Q: An arginine on a helix of the target, an octanoyltransferase from Pseudomonadota, stands out at this nanobody's site. What holds it?

Target sequence: MGAPARDTRARRAPQAAHDTPVAEVSEALADLRWIAGAPTRRDASTGIVVRTLGRTDYERCSRAMRAWTDARERDTPDELWLTEHAPVYTLGLAGRREHLLRDNGIPSFKVDRGGQVTYHGPGQLVVYVMVDLARRRLGVRELVRRLEAAVVEWLGSSGIDARGKPSAPGVYVSRDGVEAKIAALGLKVRNGRTYHGIAVNVAMDLSPFADIDPCGYPGLAVAQVSEFGVATDVARAGETLAPILARTIARPSP

Starting nanobody: QVQLQESGGGLVQAGGSLRLSCAASGGTSGIEVIGWFRQAPGKEREFVAASFIRLRLVYYADSVRGRFTISRDNAKNTVYLEMNSLKPEDTAVYYCAAIDEDNPYVTDFSEADFWGQGTQVTVSS

A model of the two together, with the target as the first chain:
């Protein structure tokens, strides 16, 4: 195994911690160009751009959100990114591996959002919330309240009685007398700008939730929209929820 | 054919400011990304900043973040690099570069479709 053999067989030494500035720019460029190609609609009353990504890879979206957040300027419109992921567990900043109760073959990633462990999969509407808090004169706690209120309003329009909780971000319903979480929230704030967002359980396989302690609360039940007799899917849910989110986010500060 | 022409370089004392211009001509409505590279004598060309025109995003190299700003004058079809708090280390030839929105094969801005001829910036100590 001489030096010439290393050149013909060896992979480069790992450089994940020392990626060159050119490599980092190239990856960010590619991710932002990918985002630029997605269909958009500008909400006329709020100016918020709704971007429909379809089914996407979680890690790519996560990189794209961070690149977008770092690159946005004072006049860059706020956005809502509508997406859906293949099965994945994500461990937020407070997430710990012991919250993954069982190896069921679903991949898991440590991520930079707030909160603990959660699940994303087909039939769950994910809305990434790309908001400039400073420009809106808005605190992150108030944004969370507005996001919860929008989901509550949206569920109420379908006859589903839902609520937020003061000490536990998310949207909750009563299913057969048991409190259950129907939407999870987790944001990251970076330079006064948010990313990550909301996951709403629409019509999905809930069984992967049984293999984790969602949001770090053992035994928390989960629910979904389809369990309440409402026929919808991720695309229709996104189409109807996005205008409510945009309006609620854009309300003047109190 | 998009053509890029830089101007505004010159000699300035450390701590001073300069504004570089990149005038674009020849069908610029198809530019997705436009920005700046620089090359000091004996060094590799390095990224400075890039503007995603339609997205209104700007990406800066860490070495210039907070000191340099990209801006645009749509009436003149010109992109600017406003350089403040200049240091001797900023001495370089500055190149404007652009990526056509219709070119899906360019994913690395260092291999951009169009390049200007460069303008010299010299920061004296």
């Amino acid at each position: 195994m001489g030096a010439p053999a290393r050149d013909t067989r060896a992979r480069r030494a790992p450089q994940a911690a020392h990626d060159t500035p050119v490599a980092e720019v190239s990856e960010a460029l590619a991710d932002l160009r990918w985002i630029a190609g997605a269909p958009t609609r500008r909400d006329a009353s709020t100016g918020i751009v709704v971007r429909t990504l379809g089914r996407t890879d979680y890690e790519r979206c996560s990189r794209a959100m961070r690149a977008w957040t770092d690159a946005r300027e004072r006049d860059t419109p706020d956005e809502l990114w509508l997406t859906e992921h293949a099965p994945v567990y994500t461990l937020g900043l407070a997430g710990r591996r012991e919250h993954l109760l069982r190896d069921n073959g679903i991949p898991s990633f440590k991520v930079d959002r707030g909160g603990q462990v959660t699940y994303h999969g087909p039939g769950q509407l994910v809305v990434y919330v790309m908001v400039d808090l400073a420009r809106r004169r808005l605190g992150v706690r108030e944004l969370v309240r507005r996001l919860e209120a929008a989901v509550v309003e949206w569920l109420g329009s379908s006859g589903i009685d839902a609520r937020g909780k003061p000490s536990a971000p998310g949207v909750y319903v009563s299913r057969d007398g048991v409190e259950a979480k129907i939407a999870a929230l987790g944001l990251k704030v970076r330079n006064g700008r948010t990313y990550h967002g909301i996951a709403v359980n629409v019509a999905m396989d809930l069984s992967p939730f049984a293999d984790i302690d969602p949001c770090g609360y053992p035994g928390l039940a989960v629910a979904q929209v389809s369990e309440f007799g409402v026929a919808t899917d991720v695309a229709r849910a996104g189409e109807t929820l996005a205008p409510i989110l945009a309006r609620t986010i854009a309300r003047p500060s109190p | 054919q998009v053509q890029l022409q830089e101007s505004g370089g010159g000699l300035v004392q450390a701590g001073g400011s300069l504004r570089l211009s990149c005038a674009a001509s020849g069908g610029t409505s198809g530019i997705e990304v436009i920005g700046w590279f620089r090359q000091a004598p004996g060094k590799e060309r390095e990224f400075v900043a890039a503007s995603f025109i339609r997205l209104r995003l700007v990406y800066y190299a860490d070495s210039v973040r907070g000191r340099f700003t990209i801006s645009r004058d749509n009436a003149k079809n010109t992109v600017y690099l406003e350089m403040n708090s200049l240091k001797p280390e900023d001495t370089a030839v500055y190149y404007c570069a652009a990526i056509d929105e219709d070119n899906p094969y360019v994913t690395d801005f260092s291999e951009a479709d169009f390049w200007g001829q460069g303008t010299q910036v010299t920061v004296s100590s």

A: That is target Arg33, with each chain numbered sequentially. It forms a salt bridge with binder Glu32 in CDR1 and hydrogen-bonds to the CDR3 backbone. CDR2 covers the neighbouring hydrophobic surface and reaches a target loop. These structures are computed, so read every effect on binding as a prediction rather than a measurement.

Q: Does Arg56Lys/Val58Asp/Tyr59His give stronger binding than the starting nanobody, our parent sequence?

A: No, predicted binding weakens sharply, and no reliable pose emerges. In the parent's CDR2, Arg56 meets target Thr76, Val58 rests against target Glu73, and Tyr59 covers target Val25 and Ala28. Aspartate may repel Glu73, while histidine offers less hydrophobic surface.

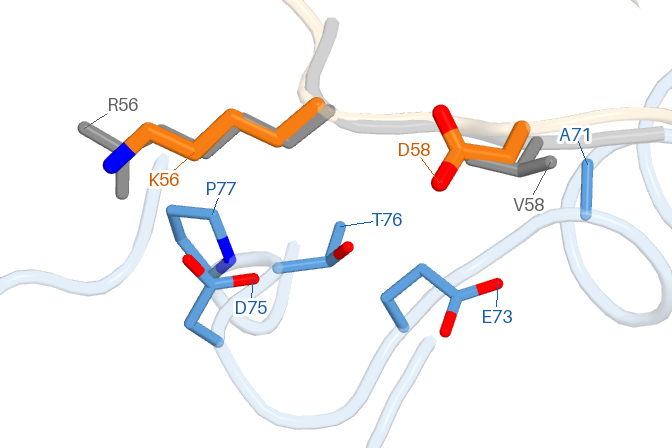
Arg56Lys and Val58Asp near target Ala71, Glu73 and Thr76, with old side chains gray, new ones orange and the target blue. Here and below, any dashes link polar atoms that lie close in one sampled model; the text goes by what most predictions agree on, which may be fewer bonds.

Q: If the parent sequence acquires Arg56Gly/Asp100Leu/Val106Thr, which way does binding move?

A: Downward, most likely, with the mutant's placement uncertain. Binder Arg56 and Val106 hydrogen-bond through their backbones to target Thr76 and Arg33, respectively; Asp100 only grazes Arg33. Backbone bonds could survive substitution, so altered loop shape is one possible cause.

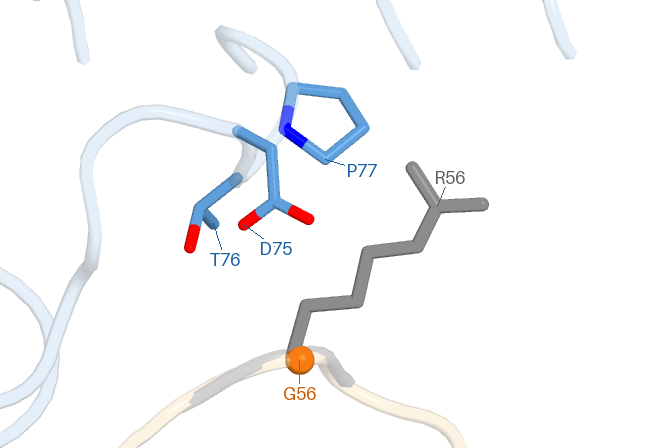
Arg56Gly beside target Asp75, Thr76 and Pro77.

Q: Before I order Phe52Arg/Leu57Ser/Ser110Glu, does it hurt binding?

A: Yes, predicted binding suffers badly, and the pose is unresolved. In CDR2, Phe52 covers target Leu29 and Leu32, while Leu57 nestles among target Leu32, Trp68, Ala71 and Arg72. Charged or polar replacements probably suit this greasy patch poorly. Binder Ser110 is peripheral.

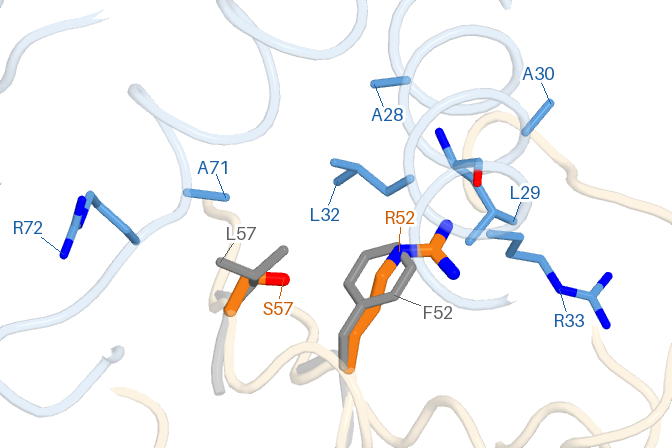
Leu57Ser and Phe52Arg near target Leu29, Leu32 and Ala71.

Q: Does Phe52Ile/Leu55Met/Val106Glu weaken or strengthen the grip?

A: It weakens the predicted grip greatly, leaving no trustworthy pose. Binder Leu55 normally lies against target Ala36 and Trp68. Both CDR2 replacements remain hydrophobic, so shape may matter, though the new charge at binder position 106 could also be responsible.

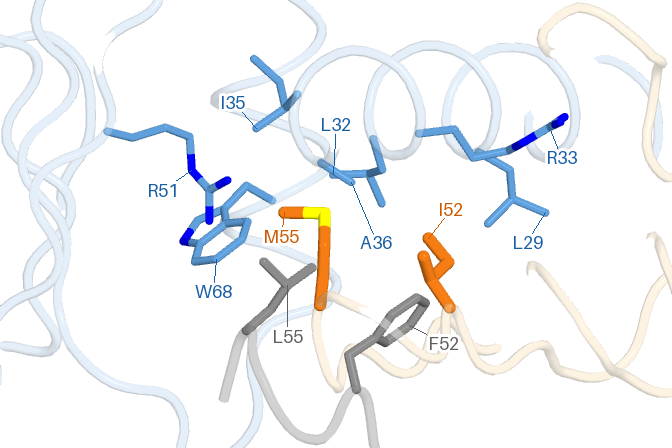
Leu55Met and Phe52Ile near target Leu29, Leu32, Ala36 and Trp68.

Q: Does Ile99Ala/Thr107Ala/Ser110Gly bring stronger binding?

A: No, modelled binding is far weaker, without a settled pose. These CDR3 residues only brush the target, so their contacts don't explain it. Smaller side chains might leave the loop less supported.

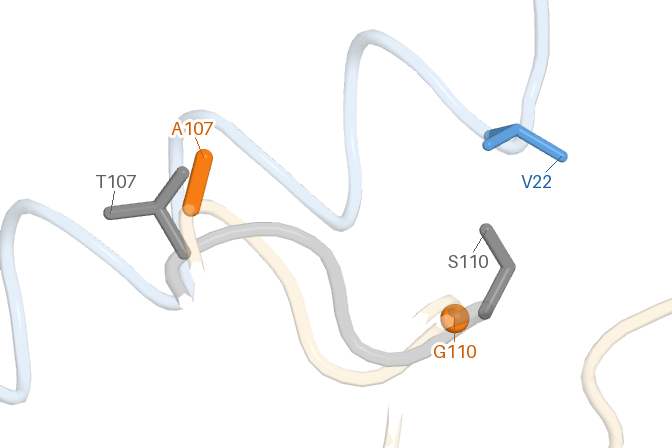
Thr107Ala and Ser110Gly, shown with target Val22.

Q: Suppose the parent gains Arg56Lys/Leu57Thr/Thr107Asn. Where does binding go?

A: Steeply downward, by prediction, and the mutant cannot be placed with confidence. Threonine is shorter and more polar than binder Leu57, so it may underfill the space beside target Trp68. The other substitutions cannot be judged separately.

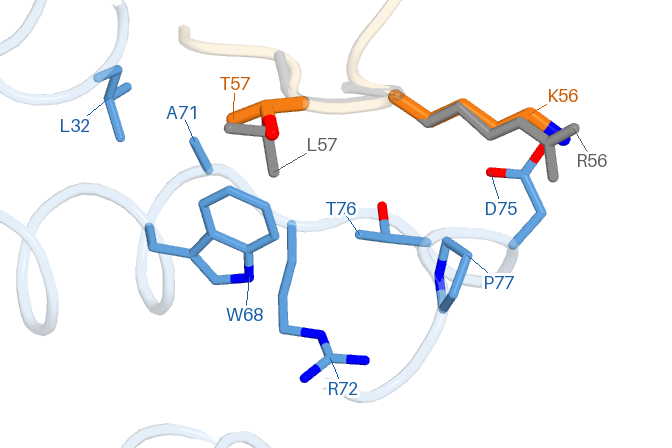
Leu57Thr and Arg56Lys near target Leu32, Trp68 and Thr76.

Q: Would ordering Glu32Pro/Thr107Ser/Asp108Ser cost me binding?

A: No, it is predicted to be essentially neutral, and the parent stays. The pose shifts, binder position 32 loses its salt bridge to target Arg33, and position 108 loses its hydrogen bond to target Ser26, which both new serines merely skim. Those bonds appear dispensable in this mutant.

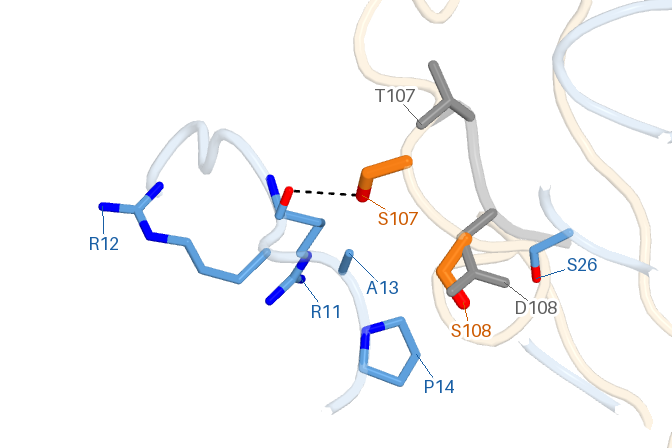
Thr107Ser and Asp108Ser near target Pro14 and Ser26.

Q: Is the grip weaker or stronger with Val33Ile/Val58Ser/Ser110Ala?

A: Stronger, as modelled, so this mutant becomes the parent sequence. Binder Ser58 keeps the backbone pairing with target Ala71 and adds a hydrogen bond to target Glu73, which valine's side chain cannot make. Binder Ile33 now leans on target Arg33, while Ala110 makes no lasting contact. In the shifted pose, the binder's framework Arg72 forms a salt bridge with target Glu73, and binder Asp100 bonds through its backbone to target Arg33. No single substitution can take the credit.

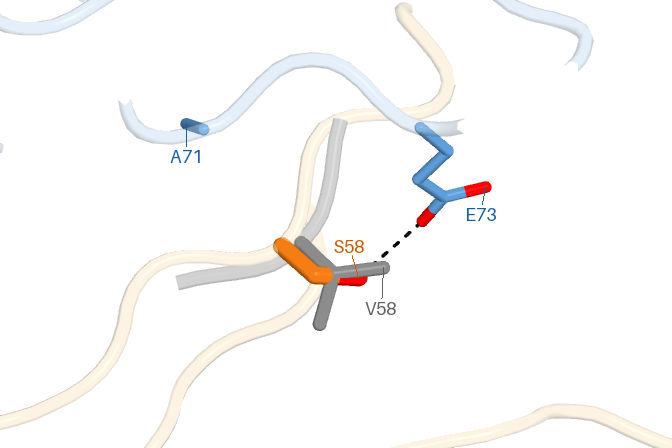
Val58Ser beside target Ala71 and Glu73.

Q: Does Leu55Phe/Leu57Lys/Asp108Asn improve on this parent?

A: No, expected binding drops heavily, and no dependable pose is found. Lysine brings charge into binder Leu57's hydrophobic niche beside target Arg72, and phenylalanine may crowd target Ala36. Whether binder Asn108 still reaches target Ser26 is unknown.

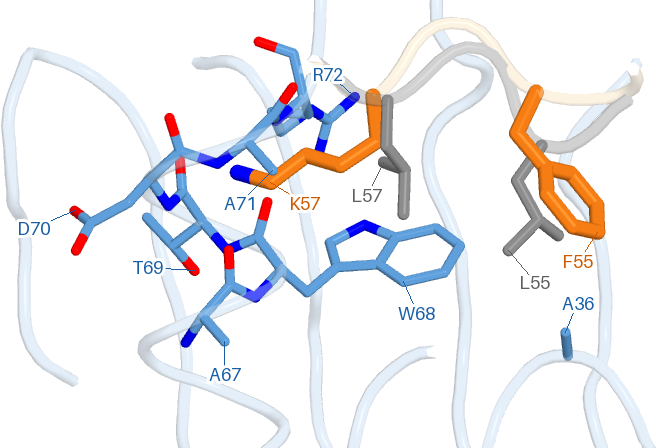
Leu57Lys and Leu55Phe near target Ala36, Trp68 and Arg72.

Q: With Arg56Gly/Leu57Val/Glu101Lys added, which direction does binding take?

A: Far downward, most likely. Binder Gly56 gives up the parent's salt bridge to target Asp75 and backbone bond to target Thr76. The shorter Val57 misses target Leu32, and Lys101 hardly meets the target. The pose shifts, bringing binder Leu55 and Tyr59 onto target Leu32 but breaking the salt bridge to target Glu73.

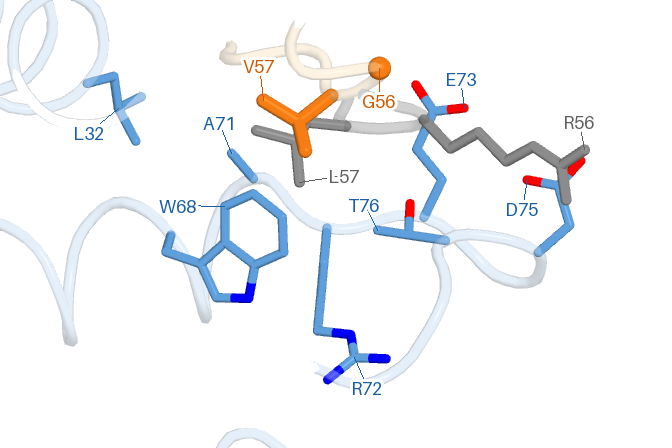
Leu57Val and Arg56Gly near target Leu32, Trp68, Asp75 and Thr76.

Q: Before Leu57Gly/Ser58Leu/Asp108Gln goes on the order sheet, does it harm binding?

A: Yes, severely in the prediction, which yields no clear pose. Glycine removes the side chain that sits against target Leu32 and Trp68, and leucine lacks the hydroxyl that suits target Glu73. Binder Asp108's bond to target Ser26 may also go.

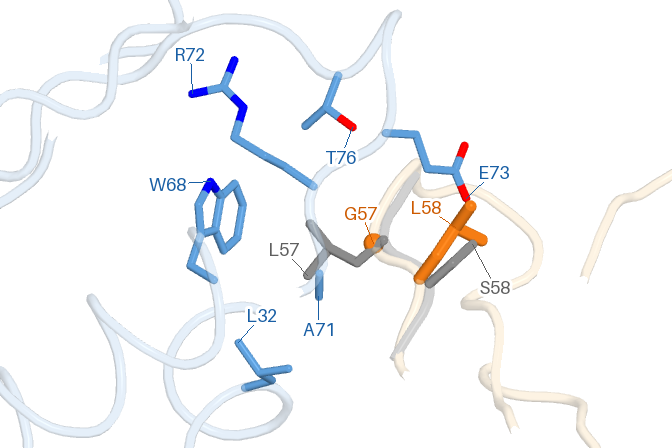
Leu57Gly and Ser58Leu near target Leu32, Trp68 and Glu73.

Q: Does Leu57Ile/Tyr59Ala/Phe109Tyr loosen or tighten the grip?

A: It loosens the computed grip greatly, and the pose is doubtful. In the parent, binder Tyr59 spans target Val25, Ala28, Leu29 and Ala71, a surface alanine could hardly cover. Isoleucine changes the branching at binder position 57, and Tyr109 adds a hydroxyl where phenylalanine meets target Leu29.

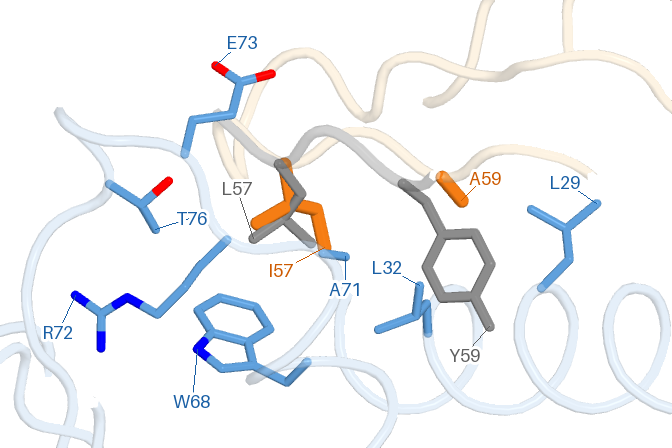
Leu57Ile and Tyr59Ala near target Leu29, Leu32 and Ala71.

Q: Does Arg56Ile/Tyr105Lys/Thr107Asn bind more strongly than the parent?

A: Yes, stronger binding is predicted, and this mutant is carried forward as the parent. Binder Ile56 trades the salt bridge to target Asp75 for close contact with target Glu73, Asp75 and Thr76, keeping the backbone bond. Binder Asn107 adds a backbone hydrogen bond to target Ser26 and rests on target Ala30, both barely reached before. Position 105 lets go of target Met1. Thr107Asn also appears in an earlier, much poorer mutant, so its company probably matters.

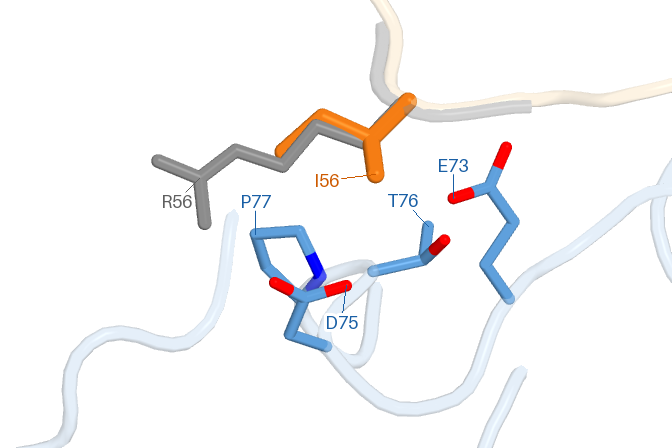
Arg56Ile beside target Glu73, Asp75 and Thr76.

Q: If this parent takes on Leu57Val/Ile99Leu/Phe109Met, how does binding move?

A: Downward, most likely. Binder Val57 again falls short of target Leu32, although Leu99 gains contact with target Arg33 and Met109 retains target Leu29. As the pose shifts, binder Ile56 leaves target Glu73 and Asp75, and Asp108 loses its bond to target Ser26.

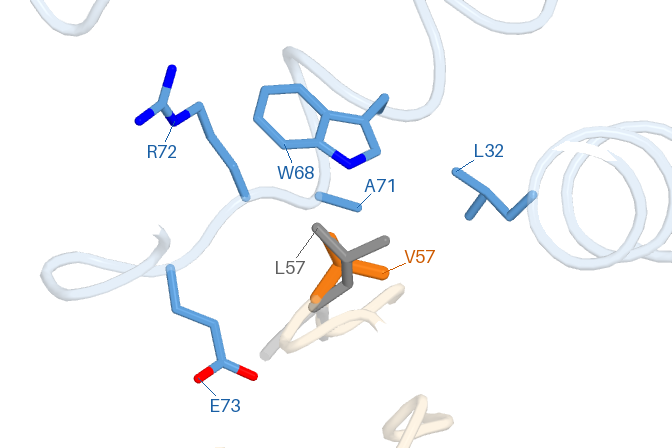
Leu57Val near target Leu32, Trp68, Ala71 and Arg72.

Q: If I order Ala50Asn/Leu55Gly/Val106His, does binding suffer?

A: Yes, predicted binding suffers greatly, with no convincing pose. Asparagine puts a polar group where binder Ala50 touches target Leu29, and glycine removes the side chain covering target Ala36. Histidine might disturb the CDR3 backbone around target Arg33.

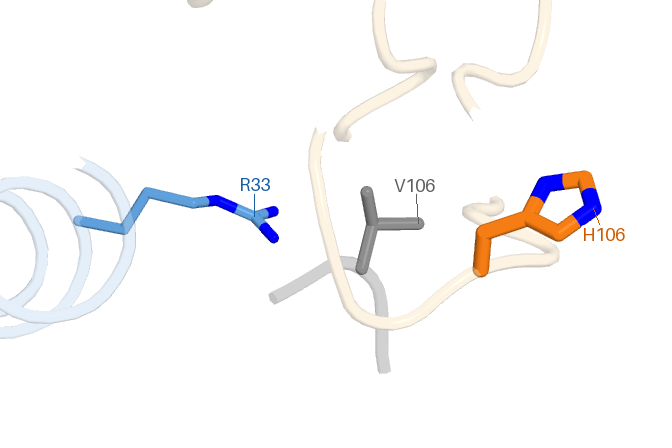
Val106His beside target Arg33.

Q: Does Phe52Leu/Leu55Tyr/Ser58Lys weaken or strengthen the hold?

A: It weakens the modelled hold. Binder Leu52 keeps target Leu32 but loses target Leu29 and Arg33, while Tyr55 still meets target Ala36. Despite its complementary charge, binder Lys58 loses serine's hydrogen bond to target Glu73. The framework salt bridge to Glu73 and binder Asp100's bond to target Arg33 disappear too.

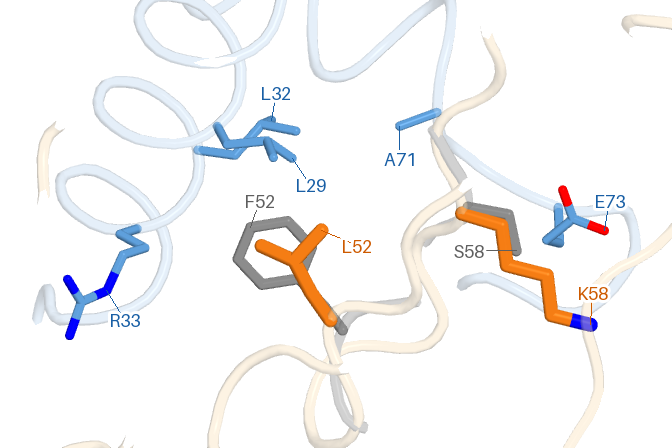
Ser58Lys and Phe52Leu near target Leu29, Leu32 and Glu73.

Q: Does Glu32Trp/Phe52Tyr/Asp108Thr bring stronger binding?

A: No, predicted binding is much weaker. Binder Trp32 lies against target Arg33 and Ala36 without a salt bridge. Binder Tyr52 hydrogen-bonds to target Leu29's backbone but leaves Arg33, and Thr108 touches target Ser26 without bonding. An earlier mutant tolerates losing the bonds at positions 32 and 108, so the new side chains may simply fit poorly.

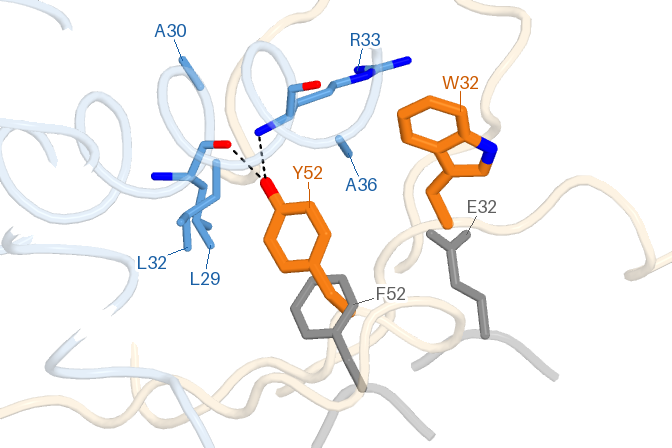
Phe52Tyr and Glu32Trp near target Leu29, Arg33 and Ala36.

Q: Which design is best overall?

A: The one carrying Val33Ile/Arg56Ile/Val58Ser/Tyr105Lys/Thr107Asn/Ser110Ala. It is predicted to bind far better than the start, with moderate confidence in its interface.

Final nanobody: QVQLQESGGGLVQAGGSLRLSCAASGGTSGIEIIGWFRQAPGKEREFVAASFIRLILSYYADSVRGRFTISRDNAKNTVYLEMNSLKPEDTAVYYCAAIDEDNPKVNDFAEADFWGQGTQVTVSS

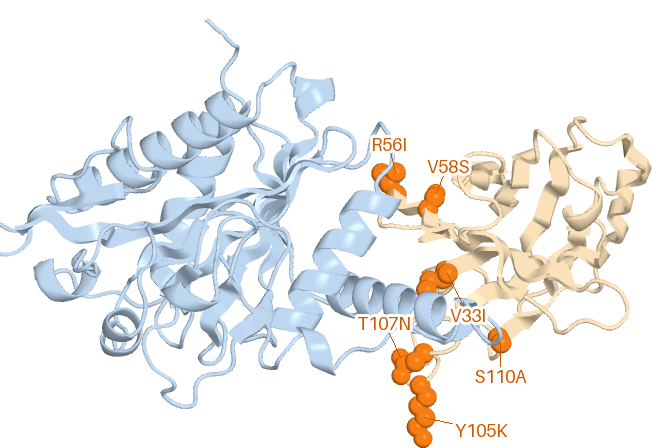
The final complex, with the target pale blue, the binder pale orange and side chains differing from the start as orange spheres.

Q: What does this target want from a binder?

A: The predictions favor a closely fitted hydrophobic CDR2, with binder Phe52, Leu55, Leu57 and Tyr59 covering target Val25, Leu29, Leu32, Ala36 and Trp68. At the target's acidic loop, they favor isoleucine at binder position 56 and a small hydrogen-bonding serine at 58, with framework Arg72 pairing with target Glu73. Target Arg33 is held by binder Ile33, the CDR3 backbone and the seemingly replaceable Glu32, while binder Asn107's backbone engages target Ser26.

They disfavor shrinking the hydrophobic side chains or making them polar, and even similar replacements for Phe52 or Leu57 appear only in poorer mutants. Since substitutions always come in groups, each preference remains an inference.